**Engineer:** The target is the RNase III domain of ribonuclease 3 from Leptospira borgpetersenii serovar Hardjo-bovis: FKKLSKKIGIKFSKIEYYNTAFIHSSYKNENPEILEDNERLEFLGDSVLGLVAARSLFQKYPKASEGELSRIKSKIVSTPILNSIAEKLNLGEYLLLGKGEKNSQGKGRRKIAANLFESLVGAIYLDRG

The starting minibinder is: SAMRILDALEASVDDQLRAAQRTLDREEAAGRGQSPIAKRAEASMAILRLLKMLIRKRQRQLQ

The two are predicted to dock like this:
Amino acid sequence: FKKLSKKIGIKFSKIEYYNTAFIHSSYKNENPEILEDNERLEFLGDSVLGLVAARSLFQKYPKASEGELSRIKSKIVSTPILNSIAEKLNLGEYLLLGKGEKNSQGKGRRKIAANLFESLVGAIYLDRG
Amino acid sequence: SAMRILDALEASVDDQLRAAQRTLDREEAAGRGQSPIAKRAEASMAILRLLKMLIRKRQRQLQ
């Protein structure tokens, strides 16, 4: 994780959160000793990212309607954009996939990469939060 | 316009990054670099940097 922590600018303290953030459910299903996959971290990370984006929009646009704020947030925090940044950060380098899932492509793989971004945000939150 | 809003959001994120950096610098100068306040500032900065990358990607899509 040293390359990733340098790219993000944070030292990984509780490494277990980051290990879990990169475990896809397909890998856990094939490895009975693994107790958790990244799905709960992804759920948490979605909320954390949404909160930070919403707070920034709220502070900057005190007169904007809820509809305007929501529309802009949804365009920034979208699967295509999350996937693009996950690729730029090379998050897939750390991903543990089950053997059957390694051959998947297209929409499924873009969703997995987008979910890695969110699970990483969840891990950062728990590690330092 | 969408671009104008994204630019303003990026500026807000940059302001928050500077504020978090000032908090971290104060904690470190006081010998409290591992305090809960310093740790929260570091996490905030990391998440804000990630959010900034998303904003900039959307800006590039609109150009």

**Analyst:** All structures and binding effects discussed here are computed predictions, not experimental findings.

**Engineer:** The first candidate puts glutamine in place of the binder's Lys39. What happens?

**Analyst:** Lys39, on the second helix, only grazes the target's Arg128. The substitution is computed to be unfavorable, so the starting design remains the incumbent. No reliable bound structure emerges, but losing the positive charge may matter more than so light a contact suggests.

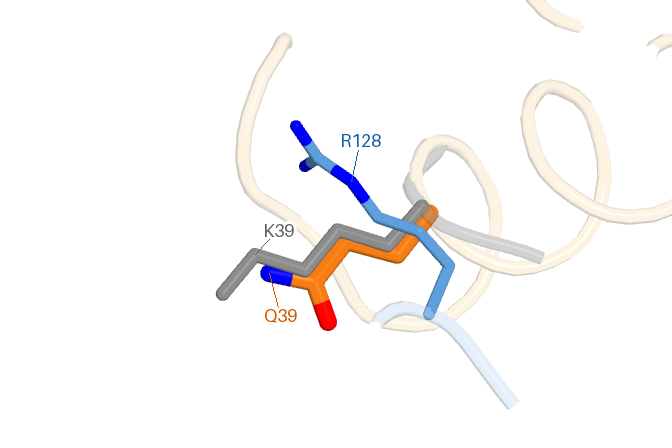
Glutamine (orange) in place of Lys39 (gray), overlaid on the incumbent's pose beside the target's Arg128 (blue). These views use one predicted model apiece and draw its polar contacts as dashes; only those that persist from model to model count as bonds in the text.

**Engineer:** What about valine in place of Ala43, with lysine in place of Leu54?

**Analyst:** Both are on the second helix. Ala43 rests against the target's Arg128, and Leu54 sits among its Leu49, Ile76, Ile81, Leu82, Ile85 and Phe117. The pair comes out far behind in the prediction, with no dependable placement. Burying a charge in that nonpolar pocket is the likely problem, though the valine could contribute.

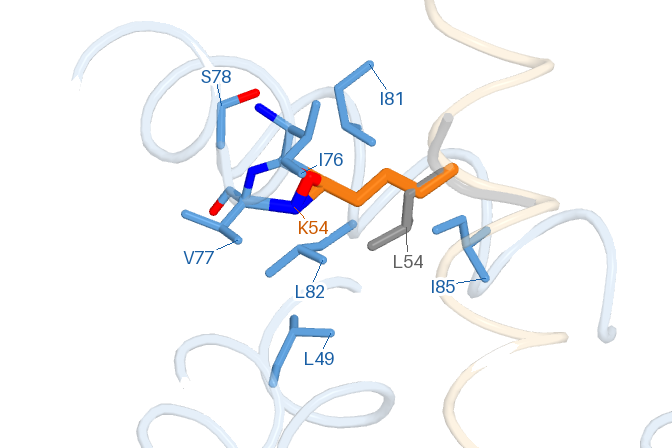
Lysine in place of Leu54, with target residues including Leu49, Ile81, Leu82 and Ile85.

**Engineer:** And tyrosine in place of Leu50, with isoleucine in place of Leu54?

**Analyst:** Leu50 lies a helical turn from Leu54, and both touch the target's Phe117. This candidate is computed to be strongly unfavorable, and its contacts are uncertain. Tyrosine adds bulk and a hydroxyl, while isoleucine branches closer to the backbone. Either could spoil a close fit.

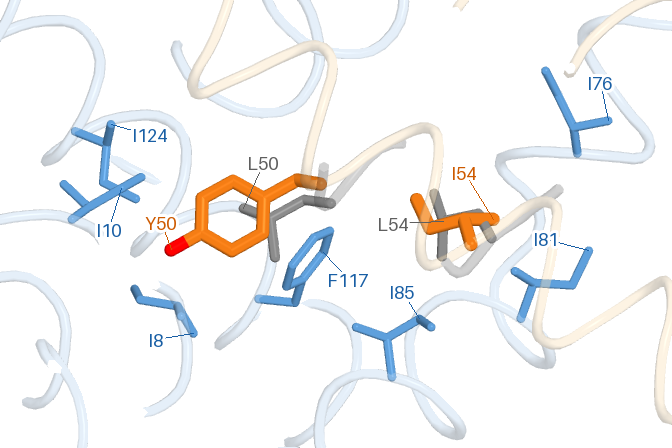
Tyrosine in place of Leu50 and isoleucine in place of Leu54, near the target's Ile8, Ile81, Ile85 and Phe117.

**Engineer:** How does threonine in place of Ser12 fare?

**Analyst:** Ser12, on the first helix, lies against the target's Lys60. Threonine comes out far behind in the prediction. There is no trustworthy structure to explain it, but since the hydroxyl is retained, the added methyl may crowd the site or suit the helix poorly.

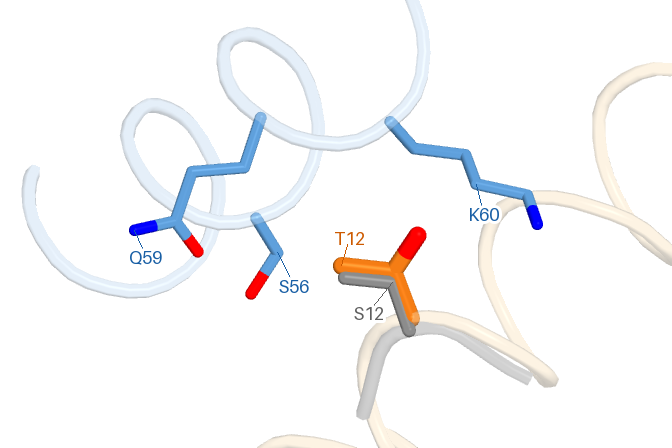
Threonine in place of Ser12, beside the target's Ser56, Gln59 and Lys60.

**Engineer:** Suppose glutamine goes in place of both Ser12 and Lys39.

**Analyst:** The serine meets the target's Lys60, and the lysine brushes its Arg128. The combination is computed to be unfavorable, with its geometry unresolved. Glutamine at binder position 39 already loses ground alone, so the loss cannot be pinned on position 12.

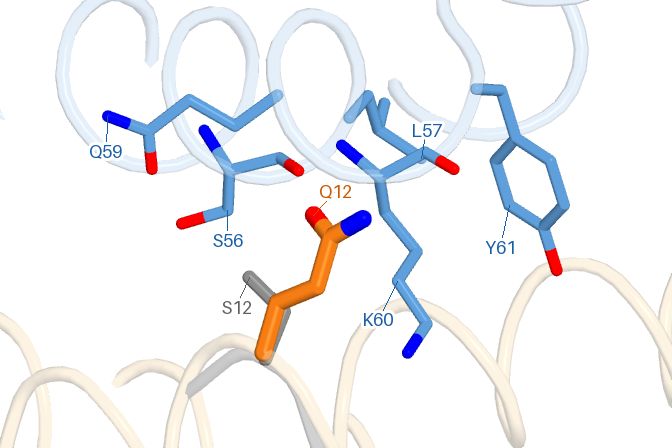
Glutamine in place of Ser12, overlaid on the incumbent's pose near the target's Ser56, Gln59 and Lys60.

**Engineer:** What does glutamine in place of Leu54 do by itself?

**Analyst:** That replaces the leucine in the pocket lined by the target's Leu49, Leu82, Ile85 and their neighbors. The prediction puts it far behind, without a convincing bound arrangement. Here position 54 is isolated, and the likely lesson is that a polar amide sheds water and finds few hydrogen-bond partners among these greasy side chains.

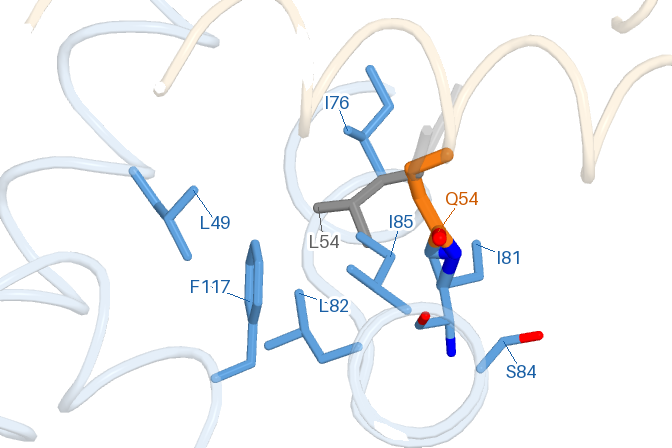
Glutamine in place of Leu54, among the target's Leu49, Ile81, Leu82, Ile85 and Phe117.

**Engineer:** And valine in place of Leu51?

**Analyst:** From the second helix, Leu51 nestles against the target's Leu49, Val52 and Ala53. Valine is computed to be unfavorable by a wide margin. Its contacts cannot be assigned reliably, but it is shorter and a poorer helix former, so it may fail to reach that patch.

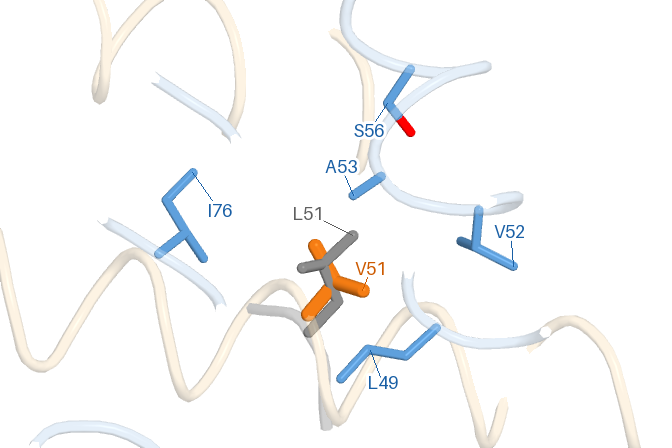
Valine in place of Leu51, overlaid on the incumbent's pose by the target's Leu49, Val52 and Ala53.

**Engineer:** Next is phenylalanine in place of Leu6, with glutamate in place of Arg40.

**Analyst:** Leu6, on the first helix, touches the target's Ile76, and Arg40, on the second, touches its Gly129. This candidate comes out behind in the prediction and has no settled pose. The larger ring, the reversed charge or both could be responsible.

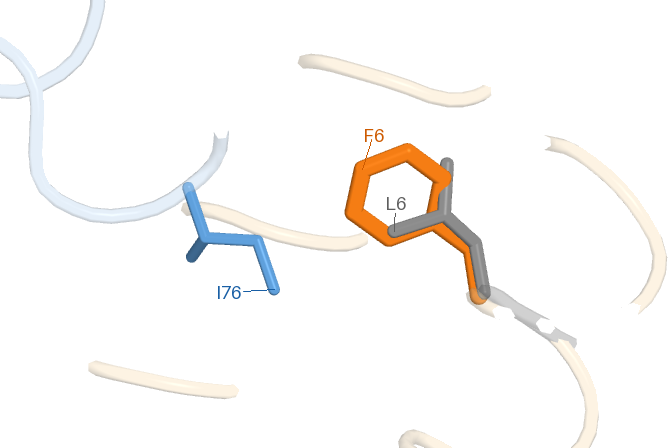
Phenylalanine in place of Leu6, overlaid on the incumbent's pose next to the target's Ile76.

**Engineer:** What about tryptophan in place of Ser12?

**Analyst:** This again replaces the small residue against the target's Lys60, and it is computed to be strongly unfavorable. With no reliable structure, crowding is only a plausible reading. Size alone does not order the results, because the candidate with glutamine here loses less than the one with threonine. A flexible side chain may be easier to accommodate than a branch or a ring.

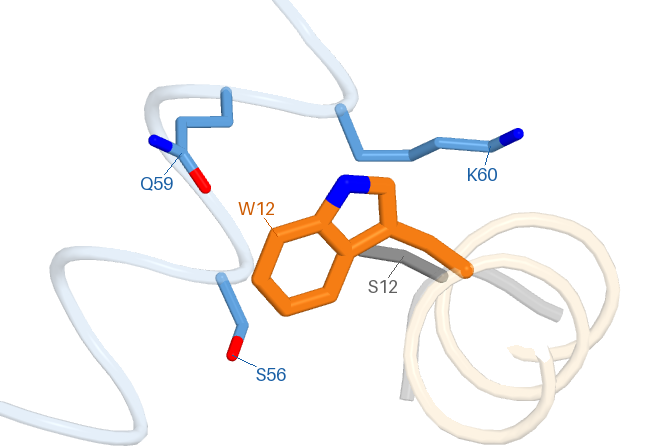
Tryptophan in place of Ser12, with the target's Ser56, Gln59 and Lys60.

**Engineer:** How does tyrosine in place of Lys39 compare?

**Analyst:** The lysine has just its glancing contact with the target's Arg128. Tyrosine comes out behind in the prediction, its placement unclear. Like glutamine, it removes a positive charge, which may be their shared cost.

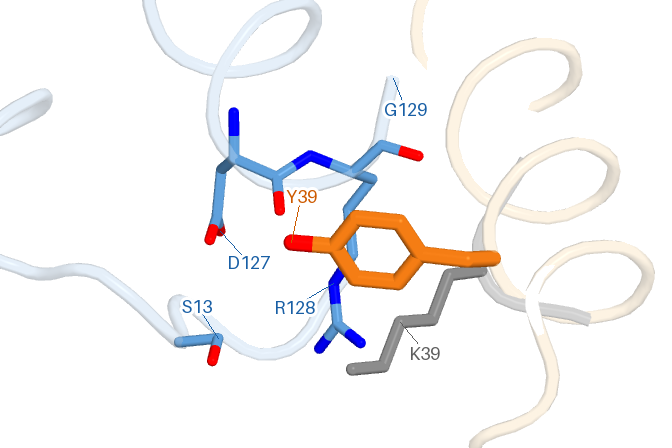
Tyrosine in place of Lys39, overlaid on the incumbent's pose near the target's Ser13, Asp127 and Arg128.

**Engineer:** Consider isoleucine in place of Leu6, with lysine in place of Leu9.

**Analyst:** On the first helix, Leu6 meets the target's Ile76, while Leu9 lies against its Ser56 and Leu57. Together the substitutions are computed to be very unfavorable, and no credible complex results. A charge beside the target's Leu57 is a reasonable suspect, but the isoleucine's share is unknown.

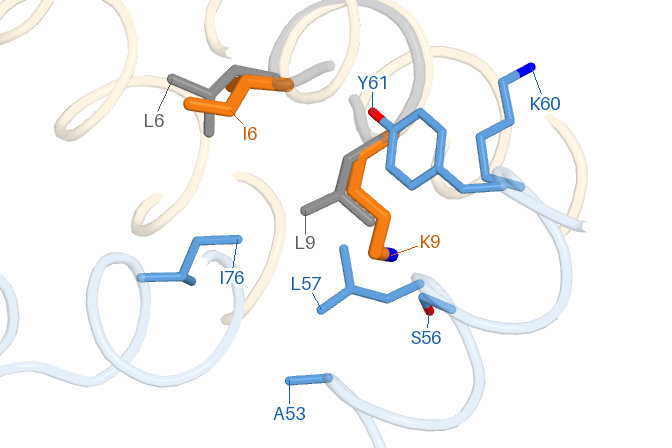
Isoleucine in place of Leu6 and lysine in place of Leu9, near the target's Ser56, Leu57 and Ile76.

**Engineer:** And asparagine in place of Arg40?

**Analyst:** Arg40 leans on the target's Gly129. Asparagine comes out behind the incumbent, still the starting design, in the prediction. The new contacts are uncertain, though shorter reach or a weaker preference for helices could account for it.

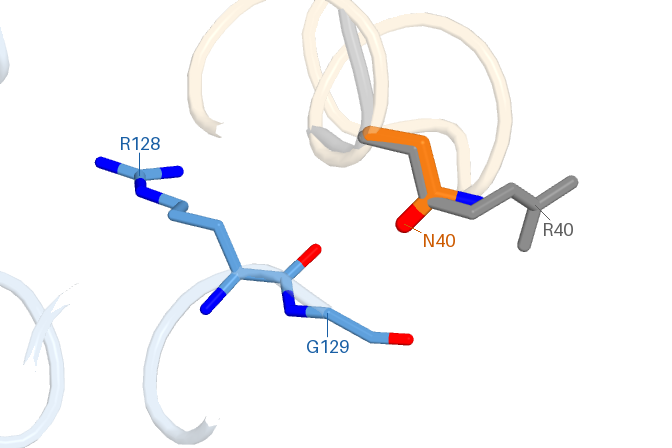
Asparagine in place of Arg40, overlaid on the incumbent's pose beside the target's Arg128 and Gly129.

**Engineer:** What happens with glutamate in place of Ala2?

**Analyst:** Ala2, at the start of the first helix, has no consistent contact with the target. The substitution is computed to be strongly favorable, and this candidate becomes the incumbent. Glu2 now rests on the target's Ile72. The target's Ile76 also changes partners, leaving the binder's Leu6, Leu54 and Ile55 for its Arg58. The added contact may help, as may a negative charge at the helix's amino end and near the target's Lys75, although no salt bridge to that lysine is modelled.

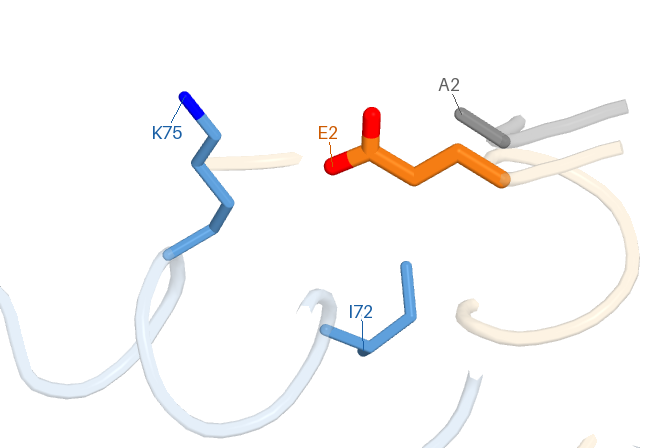
Glutamate in place of Ala2, with the target's Ile72 and Lys75.

**Engineer:** With Glu2 carried forward, what about phenylalanine in place of Leu51?

**Analyst:** Leu51 still covers the target's Leu49, Val52 and Ala53. Phenylalanine comes out about level in the prediction, so leucine stays. The ring keeps Val52 and Ala53 but trades Leu49 for Ile76. Elsewhere, the binder's Leu6 and Ile47 gain the target's Ile76 and Val48 respectively, while the binder's Ala46 and Leu54 lose the target's Ile124 and Leu49. These shifts seem to cancel. Given the valine result, the site appears to tolerate extra bulk better than lost reach.

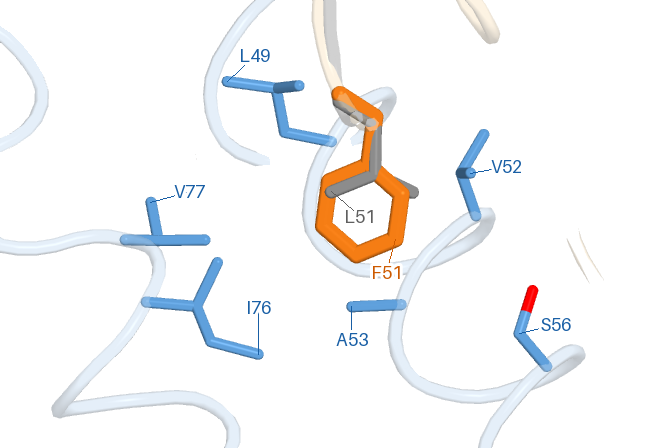
Phenylalanine in place of Leu51, near the target's Leu49, Val52, Ala53 and Ile76.

**Engineer:** And arginine in place of Lys39?

**Analyst:** Lys39 again just skims the target's Arg128. Arginine comes out ahead in the prediction and joins Glu2 in the incumbent. It only brushes the target's Ser13 and Arg128, but the binder's nearby Glu42 gains contact with the target's Ile10 and a hydrogen bond to the backbone of its Lys11. Keeping the charge while extending the reach would explain why arginine differs from glutamine and tyrosine, particularly with the target's acidic Asp127 nearby.

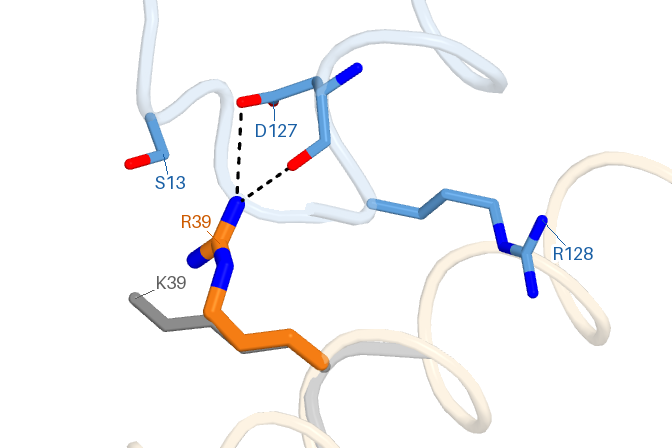
Arginine in place of Lys39, beside the target's Ser13, Asp127 and Arg128.

**Engineer:** How about tryptophan in place of Arg49, with tyrosine in place of Leu50?

**Analyst:** On the second helix, Arg49 hydrogen-bonds to the backbone of the target's Ile8 and Gly9, and Leu50 touches its Phe117. The pair is computed to be heavily unfavorable and is not kept. No clear pose emerges, but tryptophan probably cannot reproduce arginine's hydrogen bonds. Tyrosine at binder position 50 now appears in two large losses, though never alone.

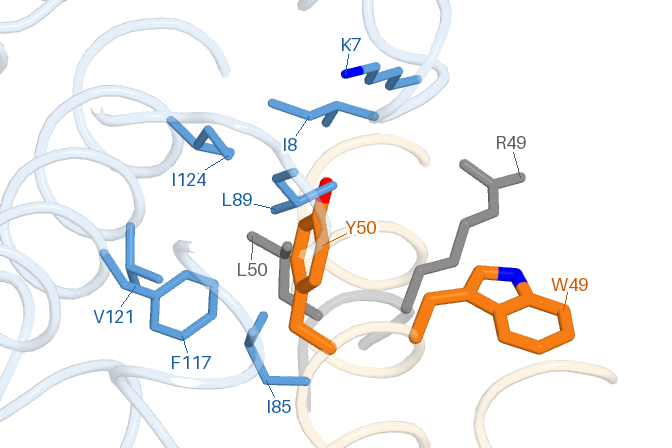
Tryptophan in place of Arg49 and tyrosine in place of Leu50, near the target's Lys7, Ile8 and Phe117.

**Engineer:** What about alanine in place of Leu9, with glutamate in place of Gln21?

**Analyst:** Both are on the first helix. Leu9 contacts the target's Ser56 and Leu57, whereas Gln21 has no lasting target partner. This candidate comes out ahead in the prediction and becomes the incumbent. Ala9 keeps only Leu57, and Glu21 makes no steady contact either. The binder's Arg4 gains the target's Tyr61, and the binder's Ile5 gains the target's Ala64 and Glu68. A smaller residue may let the helix settle closer, without the charge that lysine brought, but Glu21 could also contribute.

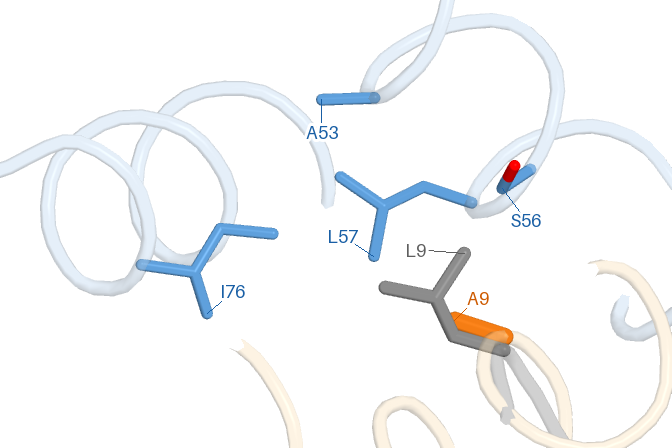
Alanine in place of Leu9, with the target's Ala53, Ser56, Leu57 and Ile76.

**Engineer:** Which design is best overall?

**Analyst:** The one carrying Glu2, Ala9, Glu21 and Arg39. It comes out far ahead of the start in the prediction, with a confidently modelled interface: SEMRILDAAEASVDDQLRAAERTLDREEAAGRGQSPIARRAEASMAILRLLKMLIRKRQRQLQ

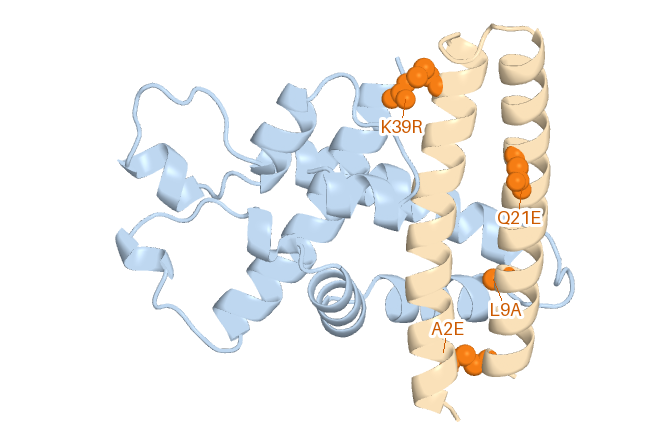
The final complex, with the target pale blue, the binder pale orange and the side chains that differ from the start as orange spheres.

**Engineer:** So what does this target want from a binder?

**Analyst:** The predictions favor a nonpolar face on the binder's second helix. Leu54 fills the pocket around the target's Leu82 and Ile85, Leu50 meets its Ile8 and Phe117, and leucine or phenylalanine at binder position 51 reaches its Val52 and Ala53.

Around that face they favor polar anchors. In the final model, the binder's Arg39 forms a salt bridge with the target's Asp127, while the binder's Glu42 and Arg49 hydrogen-bond to the target's backbone. Arginine is also preferred to asparagine at binder position 40, despite the like charge of the target's Arg128.

On the first helix they favor Glu2 against the target's Ile72 and a small serine at position 12, which hydrogen-bonds to the target's Gln59. Alanine suits position 9, at least alongside Glu21.

They argue against a polar residue at binder position 54, valine at 51, threonine or tryptophan at 12, and losing the positive charge at 39. Lysine at 9, tryptophan at 49 and tyrosine at 50 also look risky, though that evidence comes only from paired substitutions.